Researcher: The target, a bacterial purine/pyrimidine phosphoribosyl transferase, is: MLFKDRKDAGQQLVNLLQPYNEGSNTIVLALPRGGVPVGFEIAQALHLPLDVFLVRKLGVPGQEELAMGAIASGDVEVLNEDIIRHLGISRAMIDRVKAEQMVILNERNRRYRGDQPPSKIKNQTVLLIDDGIATGATIRVAIKALKKLGCQRLVVAVPVAPESTIQQLSAEVDKIYCLKTPEPFFAIGNWYEVFSQTTDEEVPSLLSSAKQALEKKK
The starting 65-residue minibinder is: QPLTYQERIERMMERQRRAMRRAKRNGAPPEIREYQRKVYEVREKIRAEIRANGSSLWLTGPEDQ

Structure prediction before any mutation:
Amino acid sequence: MLFKDRKDAGQQLVNLLQPYNEGSNTIVLALPRGGVPVGFEIAQALHLPLDVFLVRKLGVPGQEELAMGAIASGDVEVLNEDIIRHLGISRAMIDRVKAEQMVILNERNRRYRGDQPPSKIKNQTVLLIDDGIATGATIRVAIKALKKLGCQRLVVAVPVAPESTIQQLSAEVDKIYCLKTPEPFFAIGNWYEVFSQTTDEEVPSLLSSAKQALEKKK
Amino acid sequence: QPLTYQERIERMMERQRRAMRRAKRNGAPPEIREYQRKVYEVREKIRAEIRANGSSLWLTGPEDQ
């Protein structure tokens, strides 16, 4: 146990992220749901905007657990062109799968963000936040999507992850911060005293609170 | 109880091998068997990626709710 809860972990991460304090072209993007309470503490302390970043994988029809790509917030797609070419997957098929996943992504976007306009990613410094990294699969998809969206600088910050995962990810981003790299790792929740599931209601509440707090400081 | 990425890919490849044996036994058309072979090759590459990185972007599963 290294952290009391996600709030504690976020508050500790703030100490590493002081260079980004009050950055004019900087945004905190949290991977929902568990990344949101962590990202909230960071955004509050550094006086930065907070948003969620949503990712949905695109499955190969008829092939269990096989993905050919992903879509994400900001109307971006990331495709594995080698898989698509090797399997002869048509653009029409890709578009059909994408349309299905876009319905789900838009529903989650409305649930968390209401009718808020999209956050600007292009030419921004992005602080990408989660409550930990176990294998890195989800965060690597997010990294690819954010690079395609044209962020200026991509920074990852998480409270806990395996050292090997951090070393691998460091080549994919401009900077990576991690408070602890315990061994043996097993699961993210092992390092939290309280690791209850972040609720769907908590996410929009934290996003709204962060927005209001930022507006008051103007 | 969640399976590791290595366990998931090994189970998928075993199920794929069984499907390929059935298709051959049942006289499936050459184009069907060729597609199955290409899918197996993709899964071999994913297995290599999981061995190197501990995971792969190209799997979907419970974490992709």
């Amino acid at each position: 146990m290294l952290f009391k809860d996600r709030k504690d972990a976020g508050q500790q991460l703030v100490n590493l992220l002081q260079p980004y304090n009050e950055g004019s072209n900087t945004i905190v993007l949290a991977l929902p749901r568990g990344g949101v309470p962590v990202g909230f503490e960071i955004a509050q302390a550094l006086h930065l905007p907070l948003d969620v970043f949503l990712v949905r994988k695109l499955g190969v029809p008829g092939q269990e657990e096989l993905a050919m790509g992903a879509i994400a917030s900001g109307d971006v797609e990331v495709l594995n062109e080698d898989i698509i070419r090797h399997l002869g997957i048509s653009r029409a098929m890709i578009d059909r799968v994408k349309a299905e996943q876009m319905v789900i992504l838009n529903e989650r976007n409305r649930r968390y963000r209401g009718d808020q306009p999209p956050s600007k990613i292009k030419n921004q410094t992005v602080l990408l936040i989660d409550d930990g990294i176990a294998t890195g699969a989800t965060i690597r998809v997010a990294i690819k999507a954010l690079k395609k969206l044209g962020c200026q600088r991509l920074v990852v910050a998480v409270p806990v992850a395996p050292e090997s995962t951090i070393q691998q990810l460091s080549a994919e981003v401009d900077k990576i911060y991690c408070l602890k790299t315990p061994e043996p790792f097993f699961a993210i929740g092992n390092w939290y005293e309280v690791f209850s599931q972040t609720t769907d209601e908590e996410v929009p509440s934290l996003l709204s609170s962060a927005k209001q707090a930022l507006e008051k400081k103007k | 109880q969640p399976l590791t990425y290595q366990e998931r890919i090994e189970r998928m490849m075993e199920r794929q091998r069984r499907a390929m044996r059935r298709a051959k036994r049942n006289g499936a058309p050459p184009e069907i068997r060729e597609y199955q072979r290409k899918v197996y090759e993709v899964r071999e590459k994913i297995r290599a990626e999981i061995r190197a990185n501990g995971s792969s972007l190209w799997l979907t599963g419970p974490e992709d709710q």
Where do they meet?

Modeller: The binder's second helix lies against the target's Leu66, Ile83, His86 and Leu87. Its first helix reaches the target's acidic Glu64 and Glu65, and its tail runs past Lys57 and Ala67, near Thr135 and Arg140. All structures and binding changes here are computed predictions, not measurements.

Researcher: Does G54M weaken or strengthen the predicted grip?

Modeller: It weakens it greatly. Binder Gly54 only grazes target Thr135, and methionine finds no lasting partner. Contacts explain little here; the loop may need glycine's backbone freedom.

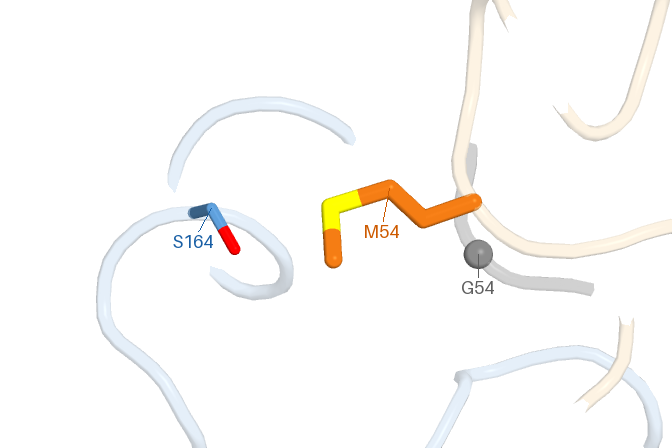
G54M near target Ser164, with the old side chain gray, the new one orange and target residues blue. Throughout, dashed lines are the polar contacts of just the one model drawn; the description keeps to bonds found in a majority of the models.

Researcher: Which is predicted to bind more tightly, S55V+L57H or the parent, our best design so far?

Modeller: The parent. Valine still touches target Thr135 but lacks serine's hydrogen bonds to that residue's backbone and Arg140. Histidine keeps leucine's packing against Arg140, Val141 and Lys144, but the backbone bond to Lys57 goes. Either loss could matter.

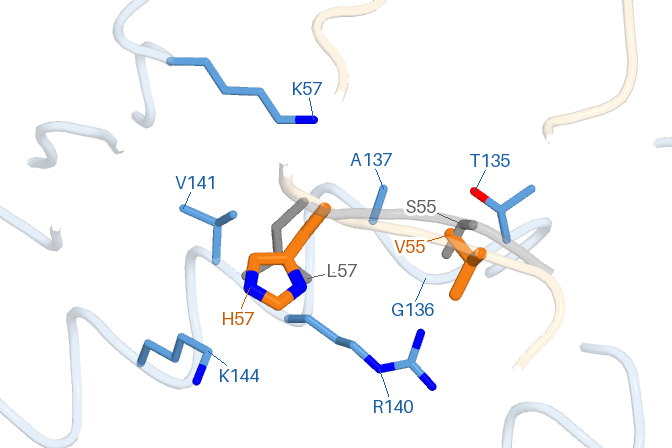
S55V+L57H with target Lys57, Thr135, Arg140, Val141 and Lys144.

Researcher: For modelled binding, is E41Q+V42L an upgrade or a downgrade?

Modeller: A large downgrade. Glutamine loses glutamate's hydrogen bond to target His86. Binder Val42 nestles among the target's Leu66, Ile83, His86 and Leu87, whereas leucine holds only Ile83 and Leu87. The longer side chain may fit poorly, though the swaps share the blame.

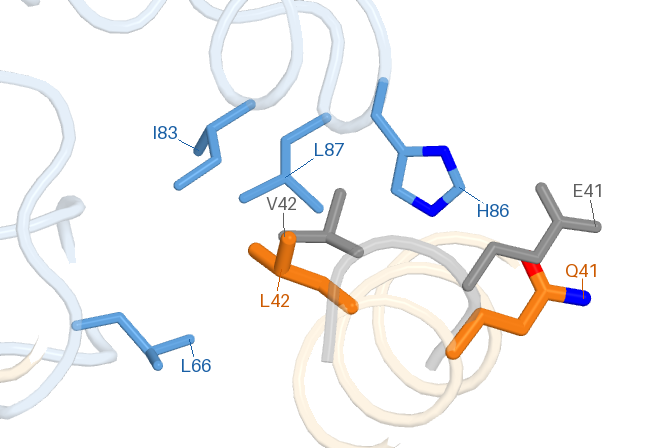
E41Q+V42L with target Leu66, Ile83, His86 and Leu87.

Researcher: How does predicted affinity change with R43L?

Modeller: It rises, and this candidate becomes the parent. Arginine's hydrogen bond to the target's Glu64 backbone gives way to leucine packing against Leu66. Covering that hydrophobic side chain is plausibly worth more than the polar bond.

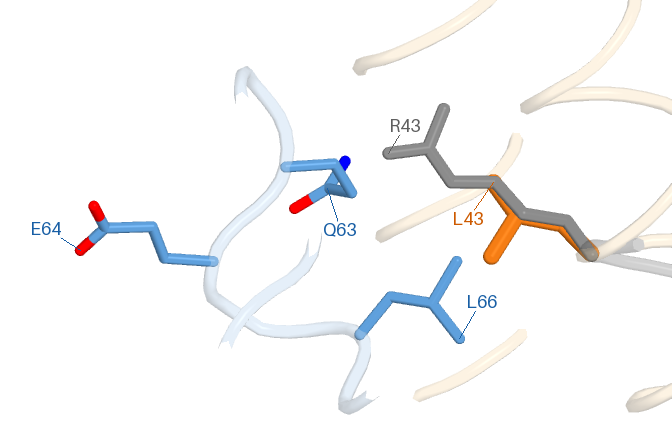
R43L with target Gln63, Glu64 and Leu66.

Researcher: What does D64Y do to the modelled grip?

Modeller: It is essentially unchanged, so the parent stays. Aspartate's salt bridge to target Lys57 and hydrogen bond to Thr138 disappear, while tyrosine rests on Ala187. Binder Glu63 takes over the Thr138 bond, perhaps compensating.

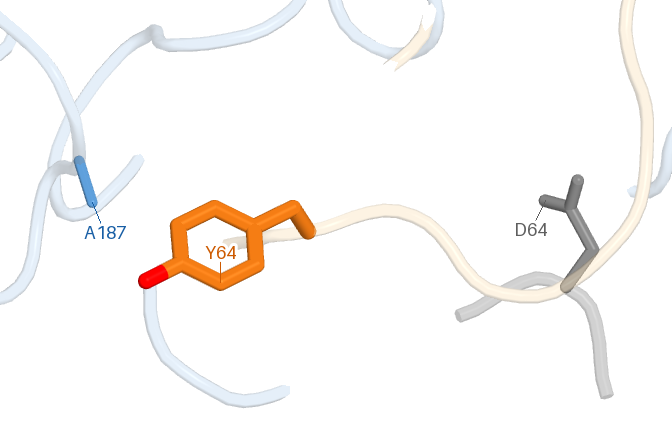
D64Y near target Ala187, with the old binder laid onto the new pose.

Researcher: Compare L59I+E63K with the parent: which is expected to bind more tightly?

Modeller: Neither, and the parent stands. Binder position 59 bonds to target Lys57 through its backbone, which isoleucine preserves. At 63, a hydrogen bond to target Thr135 is traded for a salt bridge to Asp130, possibly offsetting some lost tail packing.

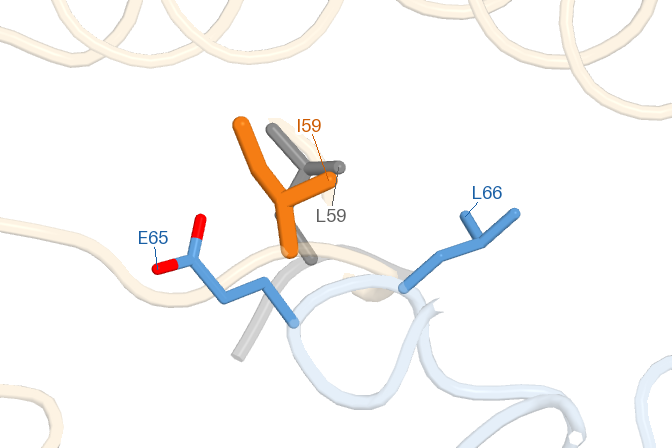
L59I with target Glu65 and Leu66.

Researcher: Is L43V+S56E a predicted step up or down?

Modeller: Down. The shorter valine hardly reaches target Leu66, where leucine packs, and binder position 56 only skims the target as either serine or glutamate. Lost reach is a plausible cause, but it isn't isolated.

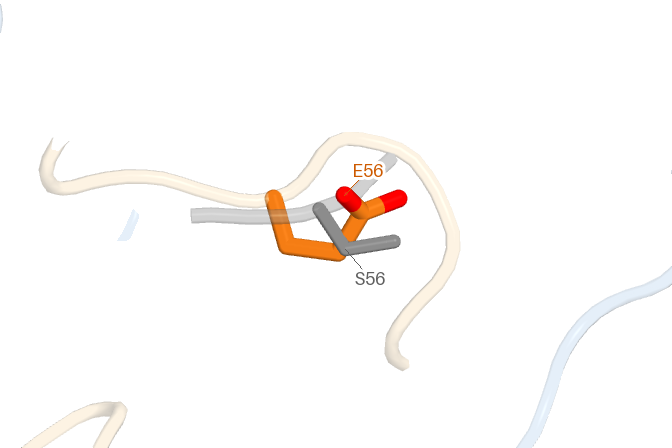
S56E, with no target residue close enough to be drawn.

Researcher: Describe the change in predicted affinity from Y35A+T60E.

Modeller: It falls sharply. Alanine gives up tyrosine's packing and hydrogen bond at target Pro61. Glutamate keeps the backbone pairing with target Glu65 but loses threonine's packing there and on Lys57. It also brings negative charge to an acidic loop, so both swaps may hurt.

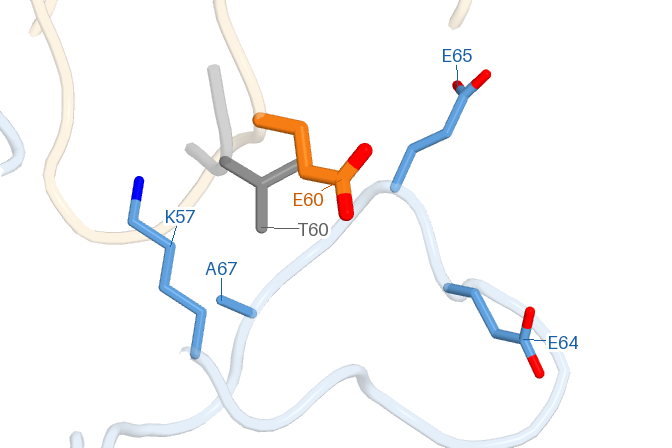
T60E with target Lys57, Glu64, Glu65 and Ala67.

Researcher: Does Y5F+T60V loosen or tighten the computed grip?

Modeller: Neither, so the parent is kept. Each swap removes a hydroxyl and a hydrogen bond, to target Thr135 and the Glu65 backbone respectively. Packing survives, and valine adds Ala67, suggesting those hydroxyls are dispensable.

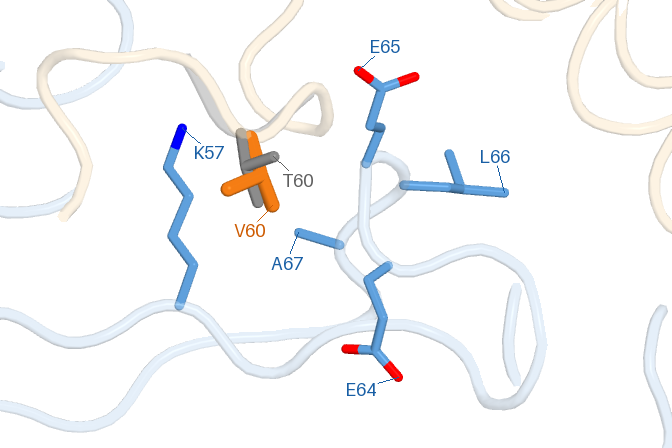
T60V with target Lys57, Glu65, Leu66 and Ala67.

Researcher: Between L43W and the parent, which is the tighter predicted binder?

Modeller: The parent. Tryptophan touches target Glu65 as well as Leu66, but binder Tyr35 and Leu59 lose their hydrogen bonds to the target, and Val39 leaves target Leu87. The bulky ring probably displaces its neighbours.

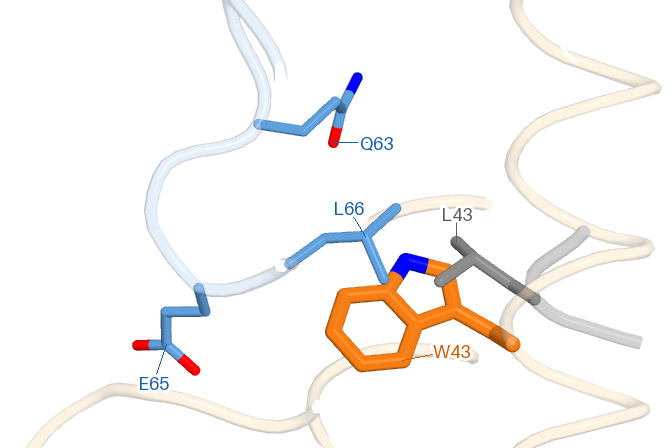
L43W with target Gln63, Glu65 and Leu66.

Researcher: Is Y5D+V39I an upgrade or a downgrade in modelled binding?

Modeller: An upgrade, and the new parent. Aspartate abandons tyrosine's contact with target Thr135, while isoleucine sits on Gln63 and Leu87 as valine does. Its extra carbon may fill that space better, but the contacts don't show which swap helps.

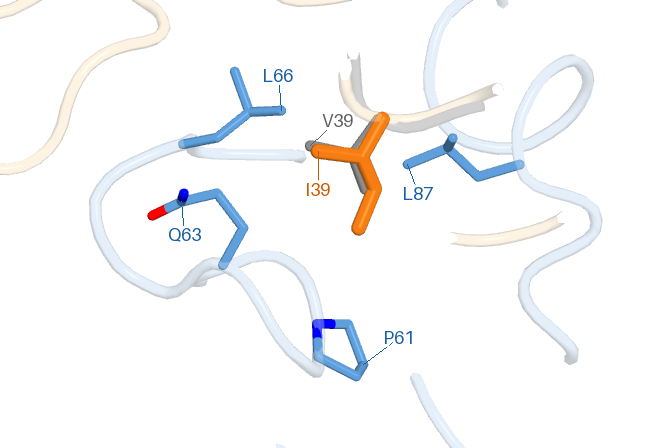
V39I with target Pro61, Gln63, Leu66 and Leu87.

Researcher: Where does predicted affinity go with R15W+Q16F?

Modeller: It falls. Tryptophan forfeits arginine's salt bridge to target Glu65 and finds no replacement. Phenylalanine, like glutamine before it, merely brushes target Gln63. Losing a positive charge beside this acidic loop is the likelier cause.

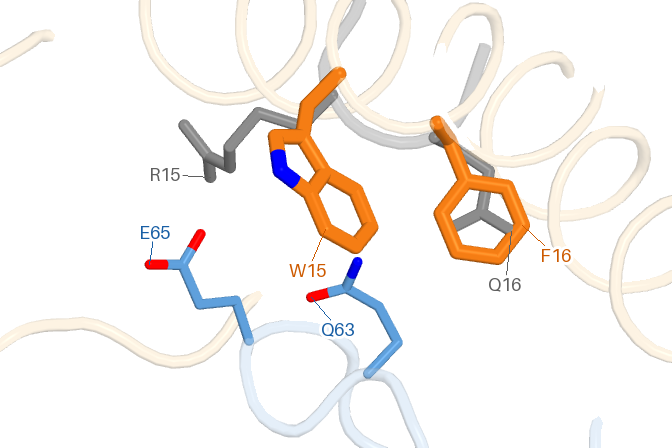
R15W+Q16F with target Gln63 and Glu65.

Researcher: Does T60I weaken or strengthen the expected grip?

Modeller: It strengthens it, and becomes the parent. Threonine's extra hydrogen bonds to the target's Glu64 and Glu65 backbone go, but the main-chain pairing with Glu65 holds. Isoleucine keeps the packing on Lys57, Glu65 and Ala67 and adds Leu66. Valine doesn't reach Leu66, which may explain why that candidate only draws level.

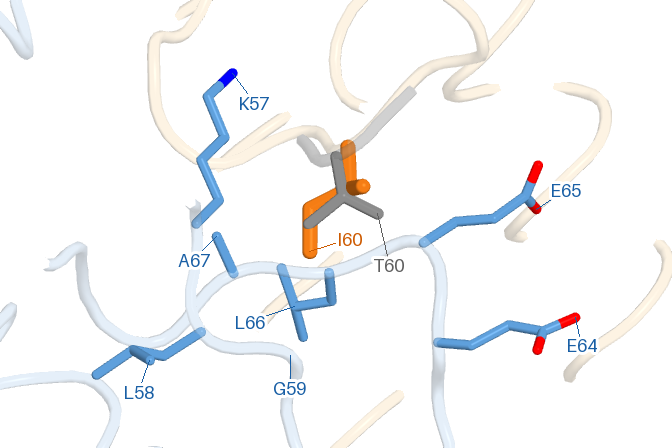
T60I with target Lys57, Glu64, Glu65, Leu66 and Ala67.

Researcher: Which is modelled to bind more tightly, L57I or the parent?

Modeller: They look equivalent, so leucine stays. Both pack against target Ala137, Arg140, Val141 and Lys144 and keep the backbone bond to Lys57. This patch seems to accept either branching pattern.

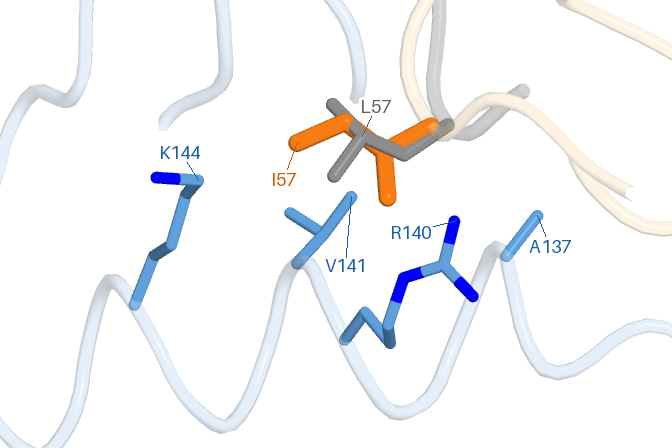
L57I with target Ala137, Arg140, Val141 and Lys144.

Researcher: Is V42K+L43W better or worse for predicted binding?

Modeller: Far worse. Lysine forms a salt bridge with target Asp82 but gives up valine's contacts with Leu66 and Leu87. Tryptophan again spreads onto Glu65, and binder Tyr35 comes off target Pro61. Tryptophan is already unfavourable alone, and a charge in valine's hydrophobic niche probably adds to the cost.

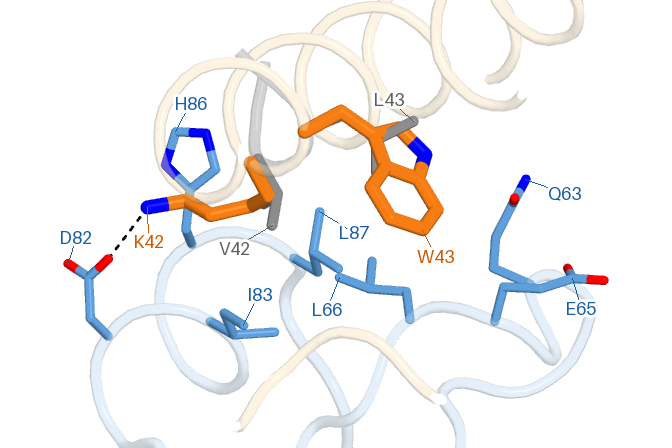
V42K+L43W with target Glu65, Leu66, Asp82, Ile83, His86 and Leu87.

Researcher: What happens to predicted affinity with Y35F+L43I?

Modeller: It falls. Phenylalanine keeps target Leu87 but loses Pro61, whose backbone it has no hydroxyl to bond with. Isoleucine still meets target Leu66, yet binder Ile39 and Val42 slip off Gln63 and Leu66 respectively. Either the missing hydroxyl or the altered branching could be responsible.

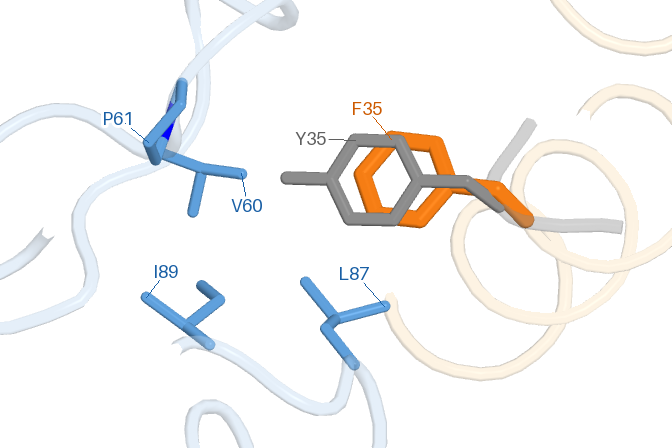
Y35F with target Val60, Pro61, Leu87 and Ile89.

Researcher: Does E63Q weaken or strengthen the computed grip?

Modeller: Neither, and the parent remains. Binder Glu63 only grazes target Thr138 and glutamine has no stable partner, so there is apparently little to lose.

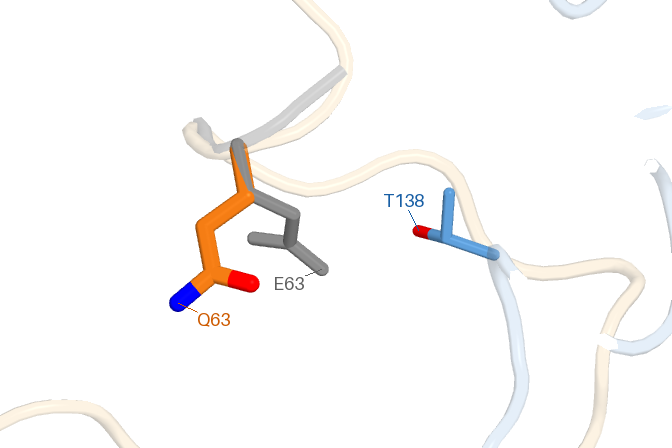
E63Q near target Thr138.

Researcher: Which design comes out best overall?

Modeller: The one carrying Y5D+V39I+R43L+T60I, with a confidently modelled interface and predicted binding far better than the start: QPLTDQERIERMMERQRRAMRRAKRNGAPPEIREYQRKIYEVLEKIRAEIRANGSSLWLIGPEDQ

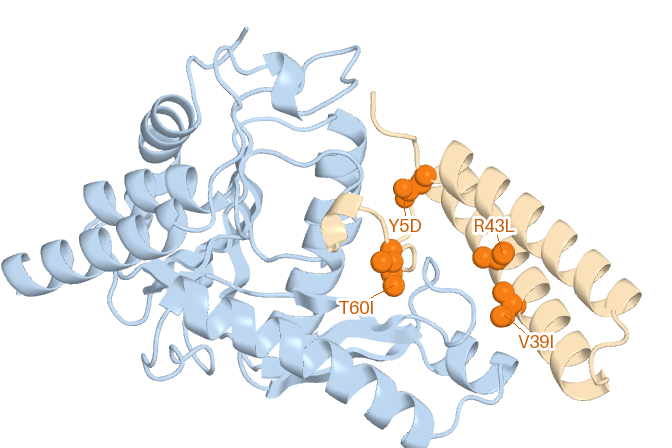
The final complex, target pale blue and binder pale orange, with side chains that differ from the start as orange spheres.

Researcher: What does this target want from a binder?

Modeller: The predictions favor well-fitted aliphatic side chains around the target's Leu66. The clearest cases are binder Leu43 and Ile60, each an improvement alone. Val42 and Ile39 extend that surface toward target Leu87, though their evidence comes from paired swaps.

Paired swaps also suggest keeping the binder's polar anchors: Tyr35 for the target's Pro61 backbone, Glu41 for His86, Arg15 for Glu65 and Ser55 for Thr135. In the tail, Gly54 seems to need its flexibility, and position 57 takes leucine or isoleucine. Binder Trp58, never varied, packs between target Ala67 and Ile83, while the tail's backbone bonds to Lys57, Glu65 and Ala67. Binder positions 5, 63 and 64 look tolerant.

The predictions disfavor methionine at binder position 54 and tryptophan at 43. With less certainty, they warn against a longer or charged residue at 42, a shorter one at 43, an acid at 60, and losing the hydroxyl at 35.